Mutating a minibinder against a coenzyme Q-binding protein

The target is the coenzyme Q-binding protein COQ10 START domain-containing protein.

Target sequence: MAQAIETIDVDVPVSVAYNQWTQFEEFPKFLDEVESITQTTPTLTVWKVKVGPVEKTFEAEITEQHPDERVAWNSTGGEVDHAGVITFHKLSDTTTRLTVQIDWEPTGFLEKVGQTLGADNHAIKKDLKNFKGYIEKQGTADGAWRGDVDA

Starting binder sequence: LTEKQKELLEEVDDIMDDMIDAILYVALLVALIVQIGENELRRTLKERGASEEFQKEVNDALQVIENAIINFFKKPLQGVRDLFEKIFEEIRQ

Structure prediction before any mutation:
């Protein structure tokens, strides 16, 4: 099993950061690797992603949502076997720390290269920088879902 | 840090990221092409009735080739990171 973990501090309140990360269909606006997400139920999503020259489609279930604390998901079918979690830590009334952790099962040479050369960590680091720019400029989230989802 | 230093650090960091993106894109493209060839070789050996022992020998040799490819790309990635770390240190002074 392979893992990538990256952290960033954003200059918005924790509720703004968290609310944005509950808006899965808006992920393409700040995650370069995400071509689209279609949310088919409150907890089921279909992802189309592109990493470098490689395109993949998979289904994911949202496994945890705890307001202002974390959002988590697992793949449930398709071309990618991975899990993700984003944790939120309030640093002040106007500043939040995000940690993104992605776990995946590398199945071939392509995934081994991505893991070993740090392509996944690099992609997540860039995604977090893009998110920071996006949310700080906008100042508010595109929407919110504040219910709980327990694993 | 001054505002001017923060802006310069961000600009240089973006340049480093672009250089790393380019190297990683090529590495992933090579990996994809090699993986396709490896999978065709494995399929052909299995269809032609190669022994399990020979299939293992081929897989071991493919792993040596795979590791050589990975090591080839590690060098320029580390070179870019080392260069930019020195630049970041200089800007922060």
């Amino acid at each position: 099993m392979a893992q990538a973990i990256e952290t960033i501090d954003v200059d918005v309140p924790v509720s703004v950061a968290y609310n944005q990360w509950t808006q899965f269909e808006e992920f393409p606006k700040f995650l370069d690797e995400v071509e689209s997400i279609t949310q088919t139920t409150p907890t089921l999503t279909v992802w189309k992603v592109k990493v470098g020259p490689v395109e993949k489609t998979f289904e994911a279930e949202i496994t945890e949502q705890h307001p202002d604390e974390r959002v988590a998901w697992n793949s449930t079918g398709g071309e990618v076997d991975h899990a993700g979690v984003i944790t939120f830590h309030k640093l002040s009334d106007t500043t939040t720390r995000l940690t993104v952790q992605i776990d995946w099962e590398p199945t071939g040479f392509l995934e081994k290269v991505g893991q070993t050369l740090g392509a996944d960590n690099h992609a997540i680091k860039k995604d977090l920088k893009n998110f920071k720019g996006y949310i700080e400029k906008q100042g508010t989230a595109d929407g919110a879902w504040r219910g709980d989802v327990d694993a | 840090l001054t505002e001017k230093q923060k802006e310069l650090l961000e600009e240089v960091d973006d340049i480093m990221d672009d250089m790393i993106d380019a190297i990683l894109y090529v590495a992933l493209l090579v990996a994809l092409i090699v993986q396709i060839g490896e999978n065709e070789l494995r399929r052909t050996l299995k269809e032609r009735g190669a022994s399990e022992e020979f299939q293992k020998e081929v897989n071991d040799a493919l792993q040596v080739i795979e590791n050589a490819i990975i090591n080839f790309f590690k060098k320029p990635l580390q070179g870019v990171r080392d260069l930019f770390e020195k630049i970041f240190e200089e800007i922060r002074q």

All structures and outcomes here are computed, and none is measured by experiment.

What does the binder mutation Q35E do? The variant ranks about the same as the starting design, which remains the running best. Q35, in the binder's first helix, hydrogen bonds to the backbone of target F109 and L110. Glutamate has a similar shape, keeps the bond to L110 and adds contact with target G108, which may offset the lost bond to F109.

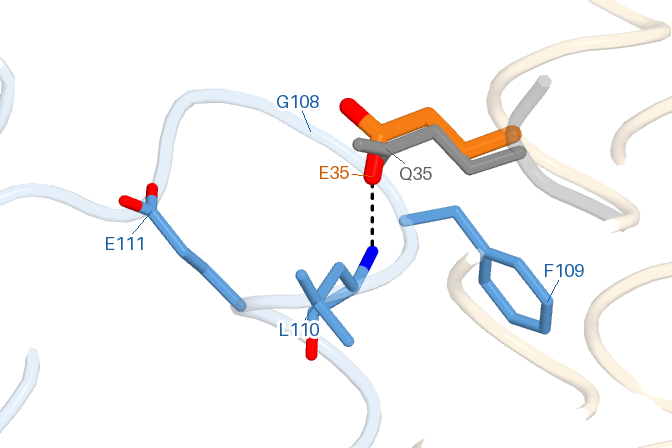
Q35E is shown with target G108, F109, L110 and E111, with the old side chain gray, the new one orange and target residues blue. In every panel, a dashed line is a polar contact in that particular model; the text follows the consensus of the predictions, so the two can differ.

How does D21E, also in the first helix, fare? The score is essentially unchanged, and the mutation is not kept. D21 hydrogen bonds to target H122 and forms a salt bridge with target K126, whereas the longer glutamate simply rests against H122. Those polar bonds seem dispensable here.

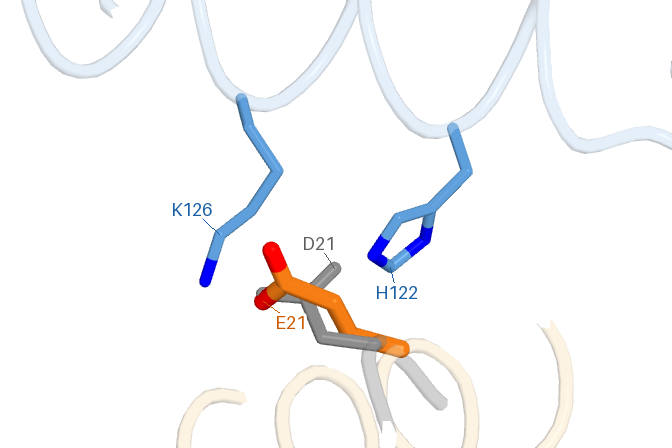
D21E is shown beside target H122 and K126.

What happens when A27Y, Q35K and N67E come together? This variant underperforms badly in silico and is dropped. In the running best, binder A27 grazes target V113 and L117, Q35 bonds to the target backbone, and N67 in the second helix hydrogen bonds to target K112. The variant cannot be placed reliably on the target, so its contacts are unknown. Tyrosine may be too large for position 27, but the mutations cannot be judged separately.

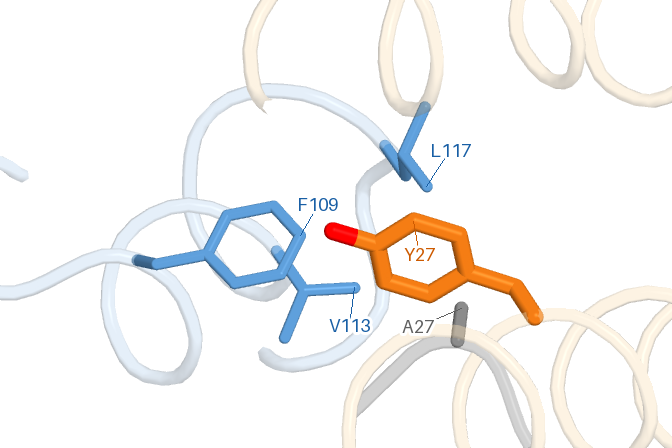
A27Y is shown with target F109, V113 and L117.

How do D18I, Y25N and Q35R affect the first helix? Together they are predicted to diminish binding and are not kept. I18 loses the aspartate's faint contact with target K126. Y25 lies against the target loop at G52 and P53, while the smaller asparagine only brushes G52, and binder L29 also leaves P53. R35 meets target L110 without the glutamine's backbone hydrogen bonds. Poorer loop coverage and the missing bonds could both contribute.

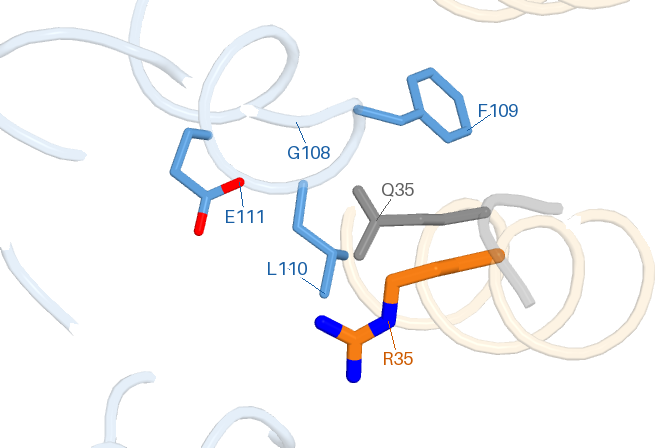
Q35R is shown near target G108, F109, L110 and E111.

What comes of combining D21Y, L24F and L29M? The result is inferior by the score, so the running best stands. Y21 gives up the aspartate's bonds to target H122 and K126, and binder D17 loses contact with K126 too. F24 keeps the leucine's contacts with target L117, A119 and H122 and adds G118, while M29 stays on target P53. Withdrawal from K126 or crowding at position 24 might be responsible.

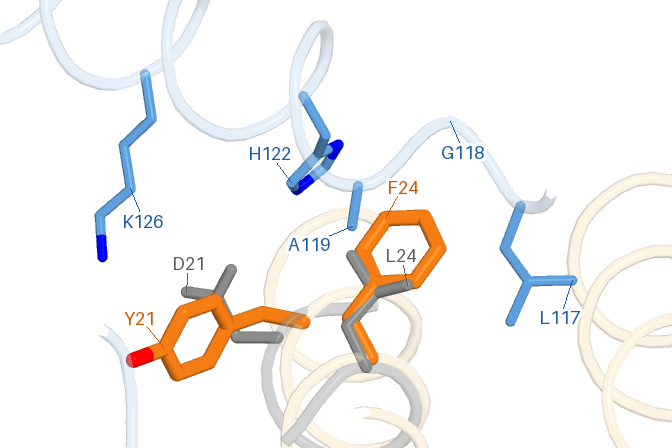
L24F and D21Y are shown with target L117, G118, A119, H122 and K126.

Where does a variant with D13P, A27S and E38R rank? It ranks worse and is set aside. P13 loses the salt bridge to target K129. S27 still only skims target V113 and L117, and R38 stays on the fringe, near target G108 and F109. Proline lacks the backbone hydrogen that a helix uses for bonding, so it may disturb the first helix, though its effect is not isolated.

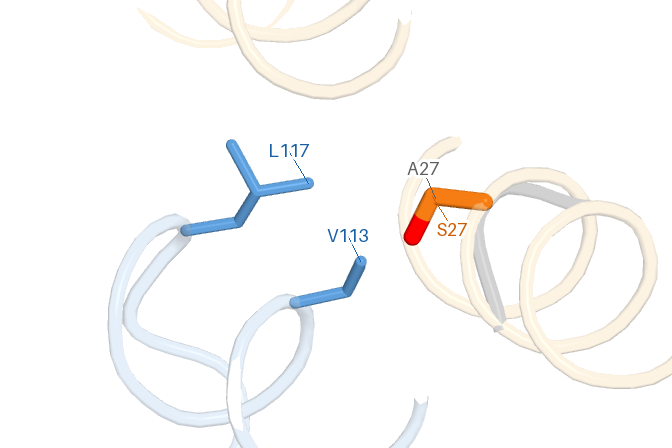
A27S is shown beside target V113 and L117.

What about D13E alone? It is expected neither to help nor to hurt, and D13 stays. Glutamate preserves the salt bridge with target K129, and binder L32 picks up contact with target V54. The flexible lysine can apparently pair with an acid of either length.

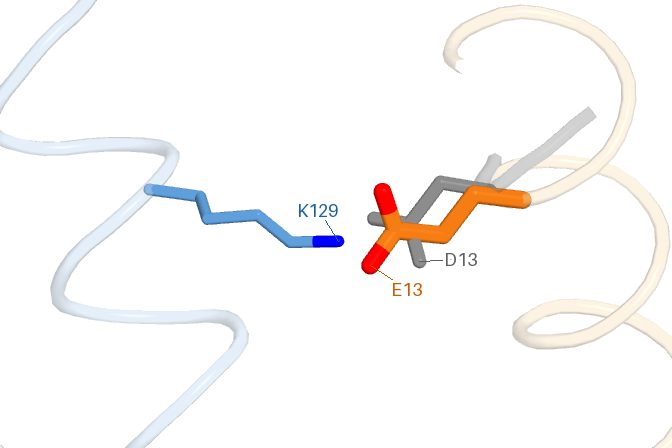
D13E is shown with target K129.

What is the effect of Q63M in the second helix? The variant ranks level with the running best and is not adopted. Glutamine and methionine both make only glancing contact with target K112, suggesting that this position contributes little to the interface.

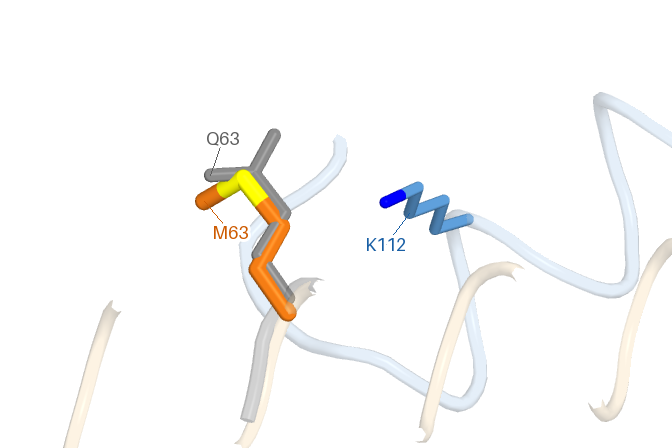
Q63M is shown next to target K112.

How does the binder respond to L29F, A31L and L77F? It ranks far worse, and the mutations are discarded. Beforehand, binder L29 rests on target P53, A31 nestles against target F109, L110 and V113, and L77 meets target L117. No dependable bound arrangement emerges afterward. Every side chain grows, so crowding is plausible, perhaps around the small A31, but no single cause is established.

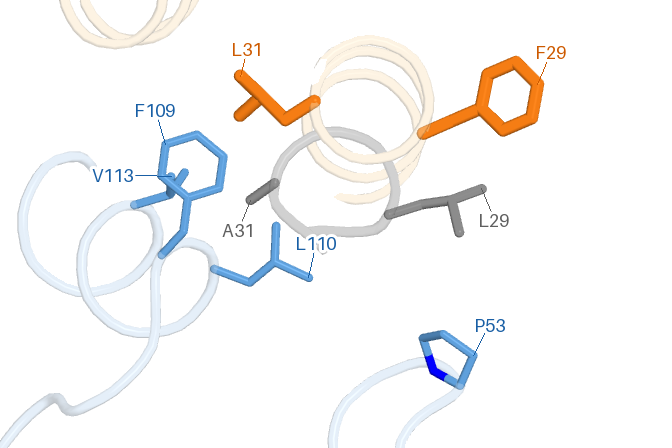
A31L and L29F are shown with target P53, F109, L110 and V113.

What does A31V do by itself? It is expected to hurt binding, so alanine stays. Valine touches the same target residues, F109, L110 and V113, but contacts shift elsewhere. Binder Y25 leaves target G52 and P53, and binder L28 leaves L110, while binder L32 reaches target V54 and binder R81 bonds to the backbone of target L117. The branched side chain probably changes how the helix sits, so a small addition has effects several turns away.

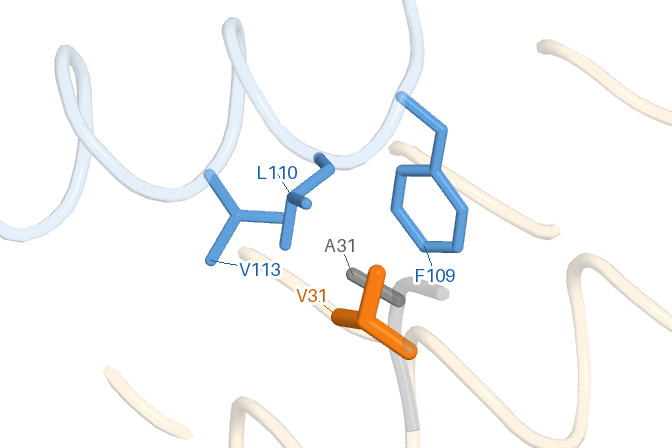
A31V is shown against target F109, L110 and V113.

How does E66L compare with the running best? The two are comparable in silico, and E66 is retained. Leucine at this second-helix position touches target F109 and K112 but cannot form the glutamate's salt bridge with K112. Binder N67 also loses its hydrogen bond to K112, and binder A31 and I70 lose contact with F109. Polar bonds to this lysine appear to count for little.

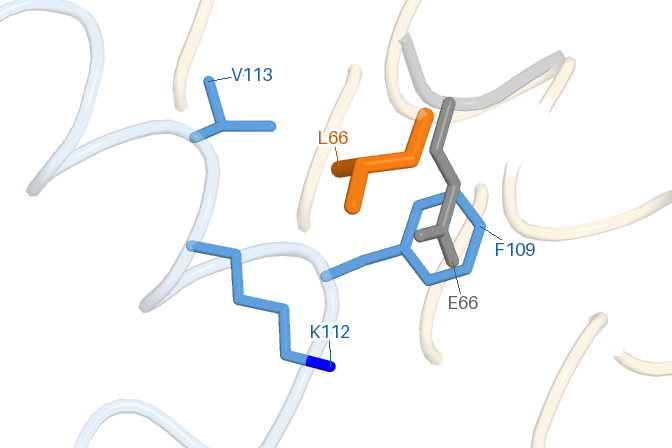
E66L is shown with target F109, K112 and V113.

What follows from L32V, N67K and K74E together? The ranking hardly moves, and none is carried forward. V32 contacts target L110 as leucine does, K67 forfeits the hydrogen bond to target K112, and E74 settles against target L117, which K74 only brushes. The changes may each be minor, or they may cancel.

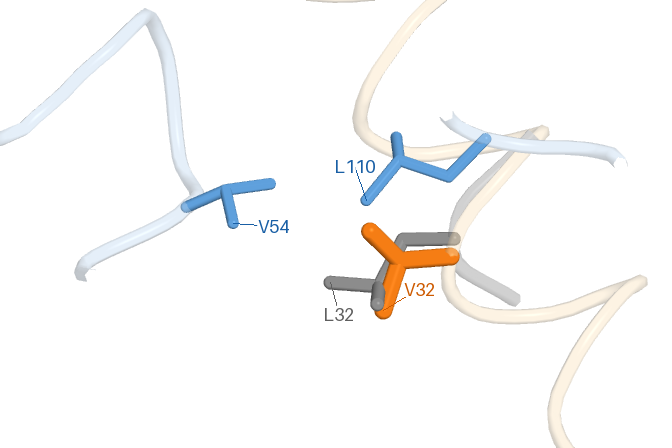
L32V is shown near target V54 and L110.

How does I70T in the second helix fare? It outperforms the starting design in silico and becomes the running best. I70 contacts target F109, K112, V113 and T116, whereas threonine keeps only T116, and binder N67 loses its hydrogen bond to K112. These losses do not explain the gain. A smaller, more polar side chain may sit more comfortably against this target helix.

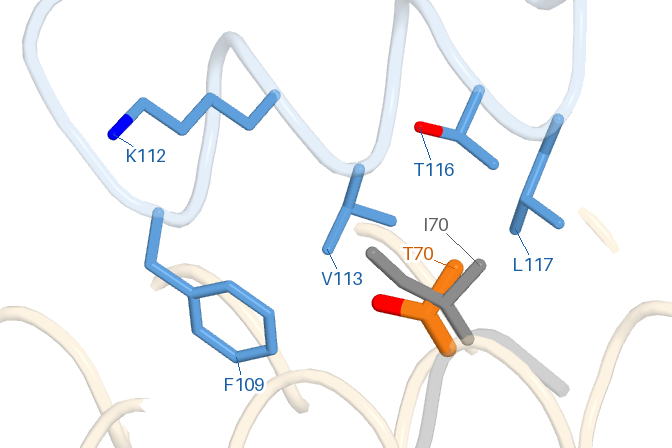
I70T is shown with target F109, K112, V113, T116 and L117.

What do L24M, E66Y and T70F do to this new running best? They are predicted to diminish binding sharply and are dropped. Before the change, binder L24 sits among target L117, A119 and H122, E66 leans on target F109, and T70 meets target T116. The variant's placement is too uncertain to reveal new contacts. Aromatic rings on neighboring turns of the second helix might crowd the target, though M24 could also contribute.

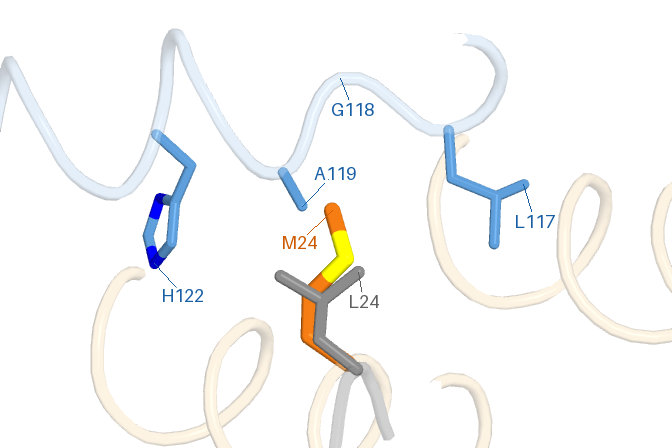
L24M is shown with target L117, G118, A119 and H122.

What happens with L29Q, T70I and G79A? The variant underperforms in silico, so the T70 design stays. I70 regains contact with target F109, K112 and V113, Q29 stays on target P53, and position 79 remains without lasting target contact. Binder Y25 leaves target G52 and P53, binder L28 moves from P53 to G52, and binder L32 reaches target P53 and V54. Undoing I70T could account for the decline, although the other mutations may share in it.

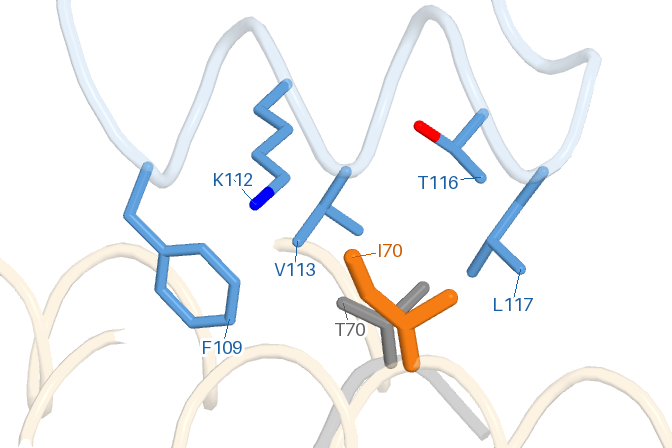
T70I is shown beside target F109, K112, V113, T116 and L117.

Where does F73Y rank? It is roughly tied with the running best and is not kept. Either ring, projecting from the second helix, lies against target L117. The added hydroxyl finds no hydrogen bond partner on the target, which may be why it makes so little difference.

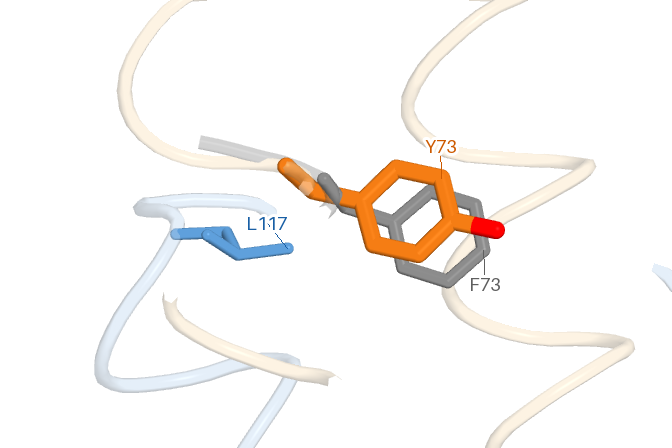
F73Y is shown against target L117.

What is the joint effect of L28F, L32Y and Q35E? The variant is superior by the score and becomes the running best, with T70 retained. L28 touches target P53 and L110, while F28 spans target V51, G52, L110, G114 and A119. Y32 trades L110 for target V54. E35 keeps the backbone hydrogen bonds to target F109 and L110 and lies against G108 and F109, and binder T70 gains target L117. The F28 ring may fill the space between the target's loop and helices. Since Q35E alone is neutral on the starting design, the aromatic residues are the likelier contributors, but neither is tested alone.

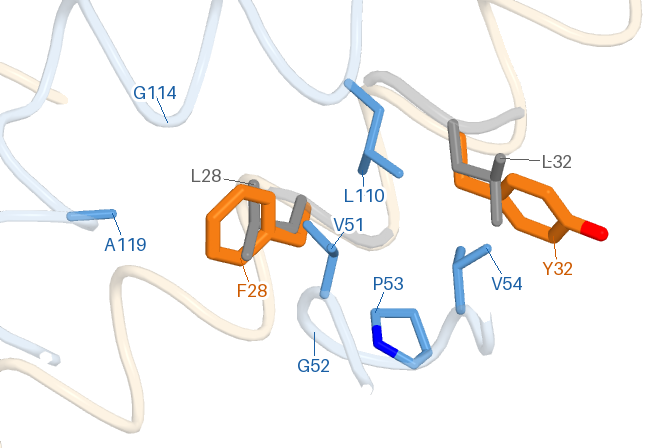
L28F and L32Y are shown with target V51, G52, P53, V54, L110, G114 and A119.

How do L24Q, A31S and E35I play out? The variant is far inferior by the score and is discarded. Q24 hydrogen bonds to the backbone of target L117 and still meets A119, but loses H122. S31 keeps target F109 while losing L110 and V113, and I35 touches F109 with a side chain that cannot hydrogen bond. Binder K74 gains target T116 as T70 loses L117. The likely cost is polar groups on a hydrophobic surface together with lost backbone bonds, in unknown shares.

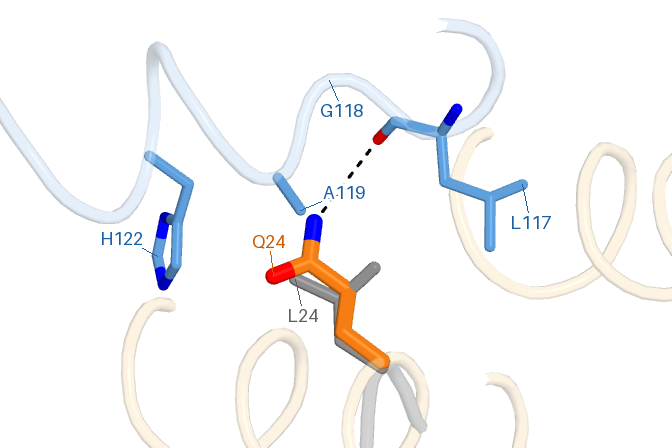
L24Q is shown near target L117, G118, A119 and H122.

The best design overall carries L28F, L32Y, Q35E and I70T. It ranks far better than the starting design, and its interface is predicted with confidence.

Final binder sequence: LTEKQKELLEEVDDIMDDMIDAILYVAFLVAYIVEIGENELRRTLKERGASEEFQKEVNDALQVIENAITNFFKKPLQGVRDLFEKIFEEIRQ

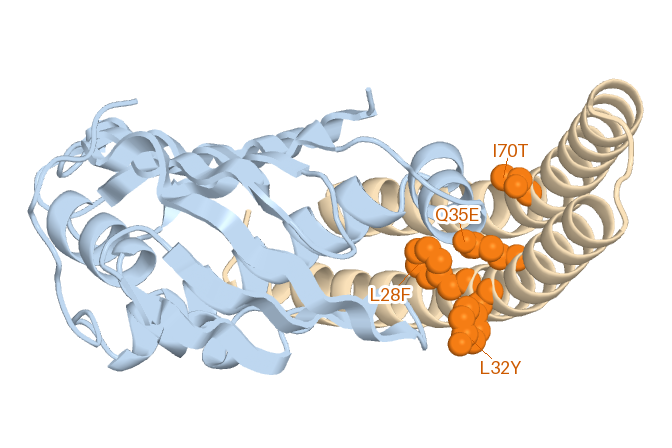
The final complex is shown with the target pale blue, the binder pale orange and the side chains of L28F, L32Y, Q35E and I70T as orange spheres.

Against this target, the predictions favor a binder whose first helix fits closely over the hydrophobic surface of target F109, L110, V113, L117 and A119. That means leucine at binder position 24, a small alanine at 31, and aromatic residues at 28 and 32, supported as a pair, which join Y25 and L29 along target V51 to V54. Position 35 suits glutamine or glutamate, which can hydrogen bond to the backbone at the start of a target helix. Acidic residues at binder positions 13, 14, 17 and 21 complement target K126 and K129, with either acid tolerated at 13 and 21. On the second helix, the predictions prefer threonine to isoleucine at 70 and accept phenylalanine or tyrosine at 73, while polar bonds to target K112 seem optional.

The predictions disfavor enlarging A31, even to valine. On the less direct evidence of combined mutations, they also argue against proline in the first helix, large rings at binder positions 27 and 70, replacing L24, shrinking Y25, and basic or purely hydrophobic side chains at 35.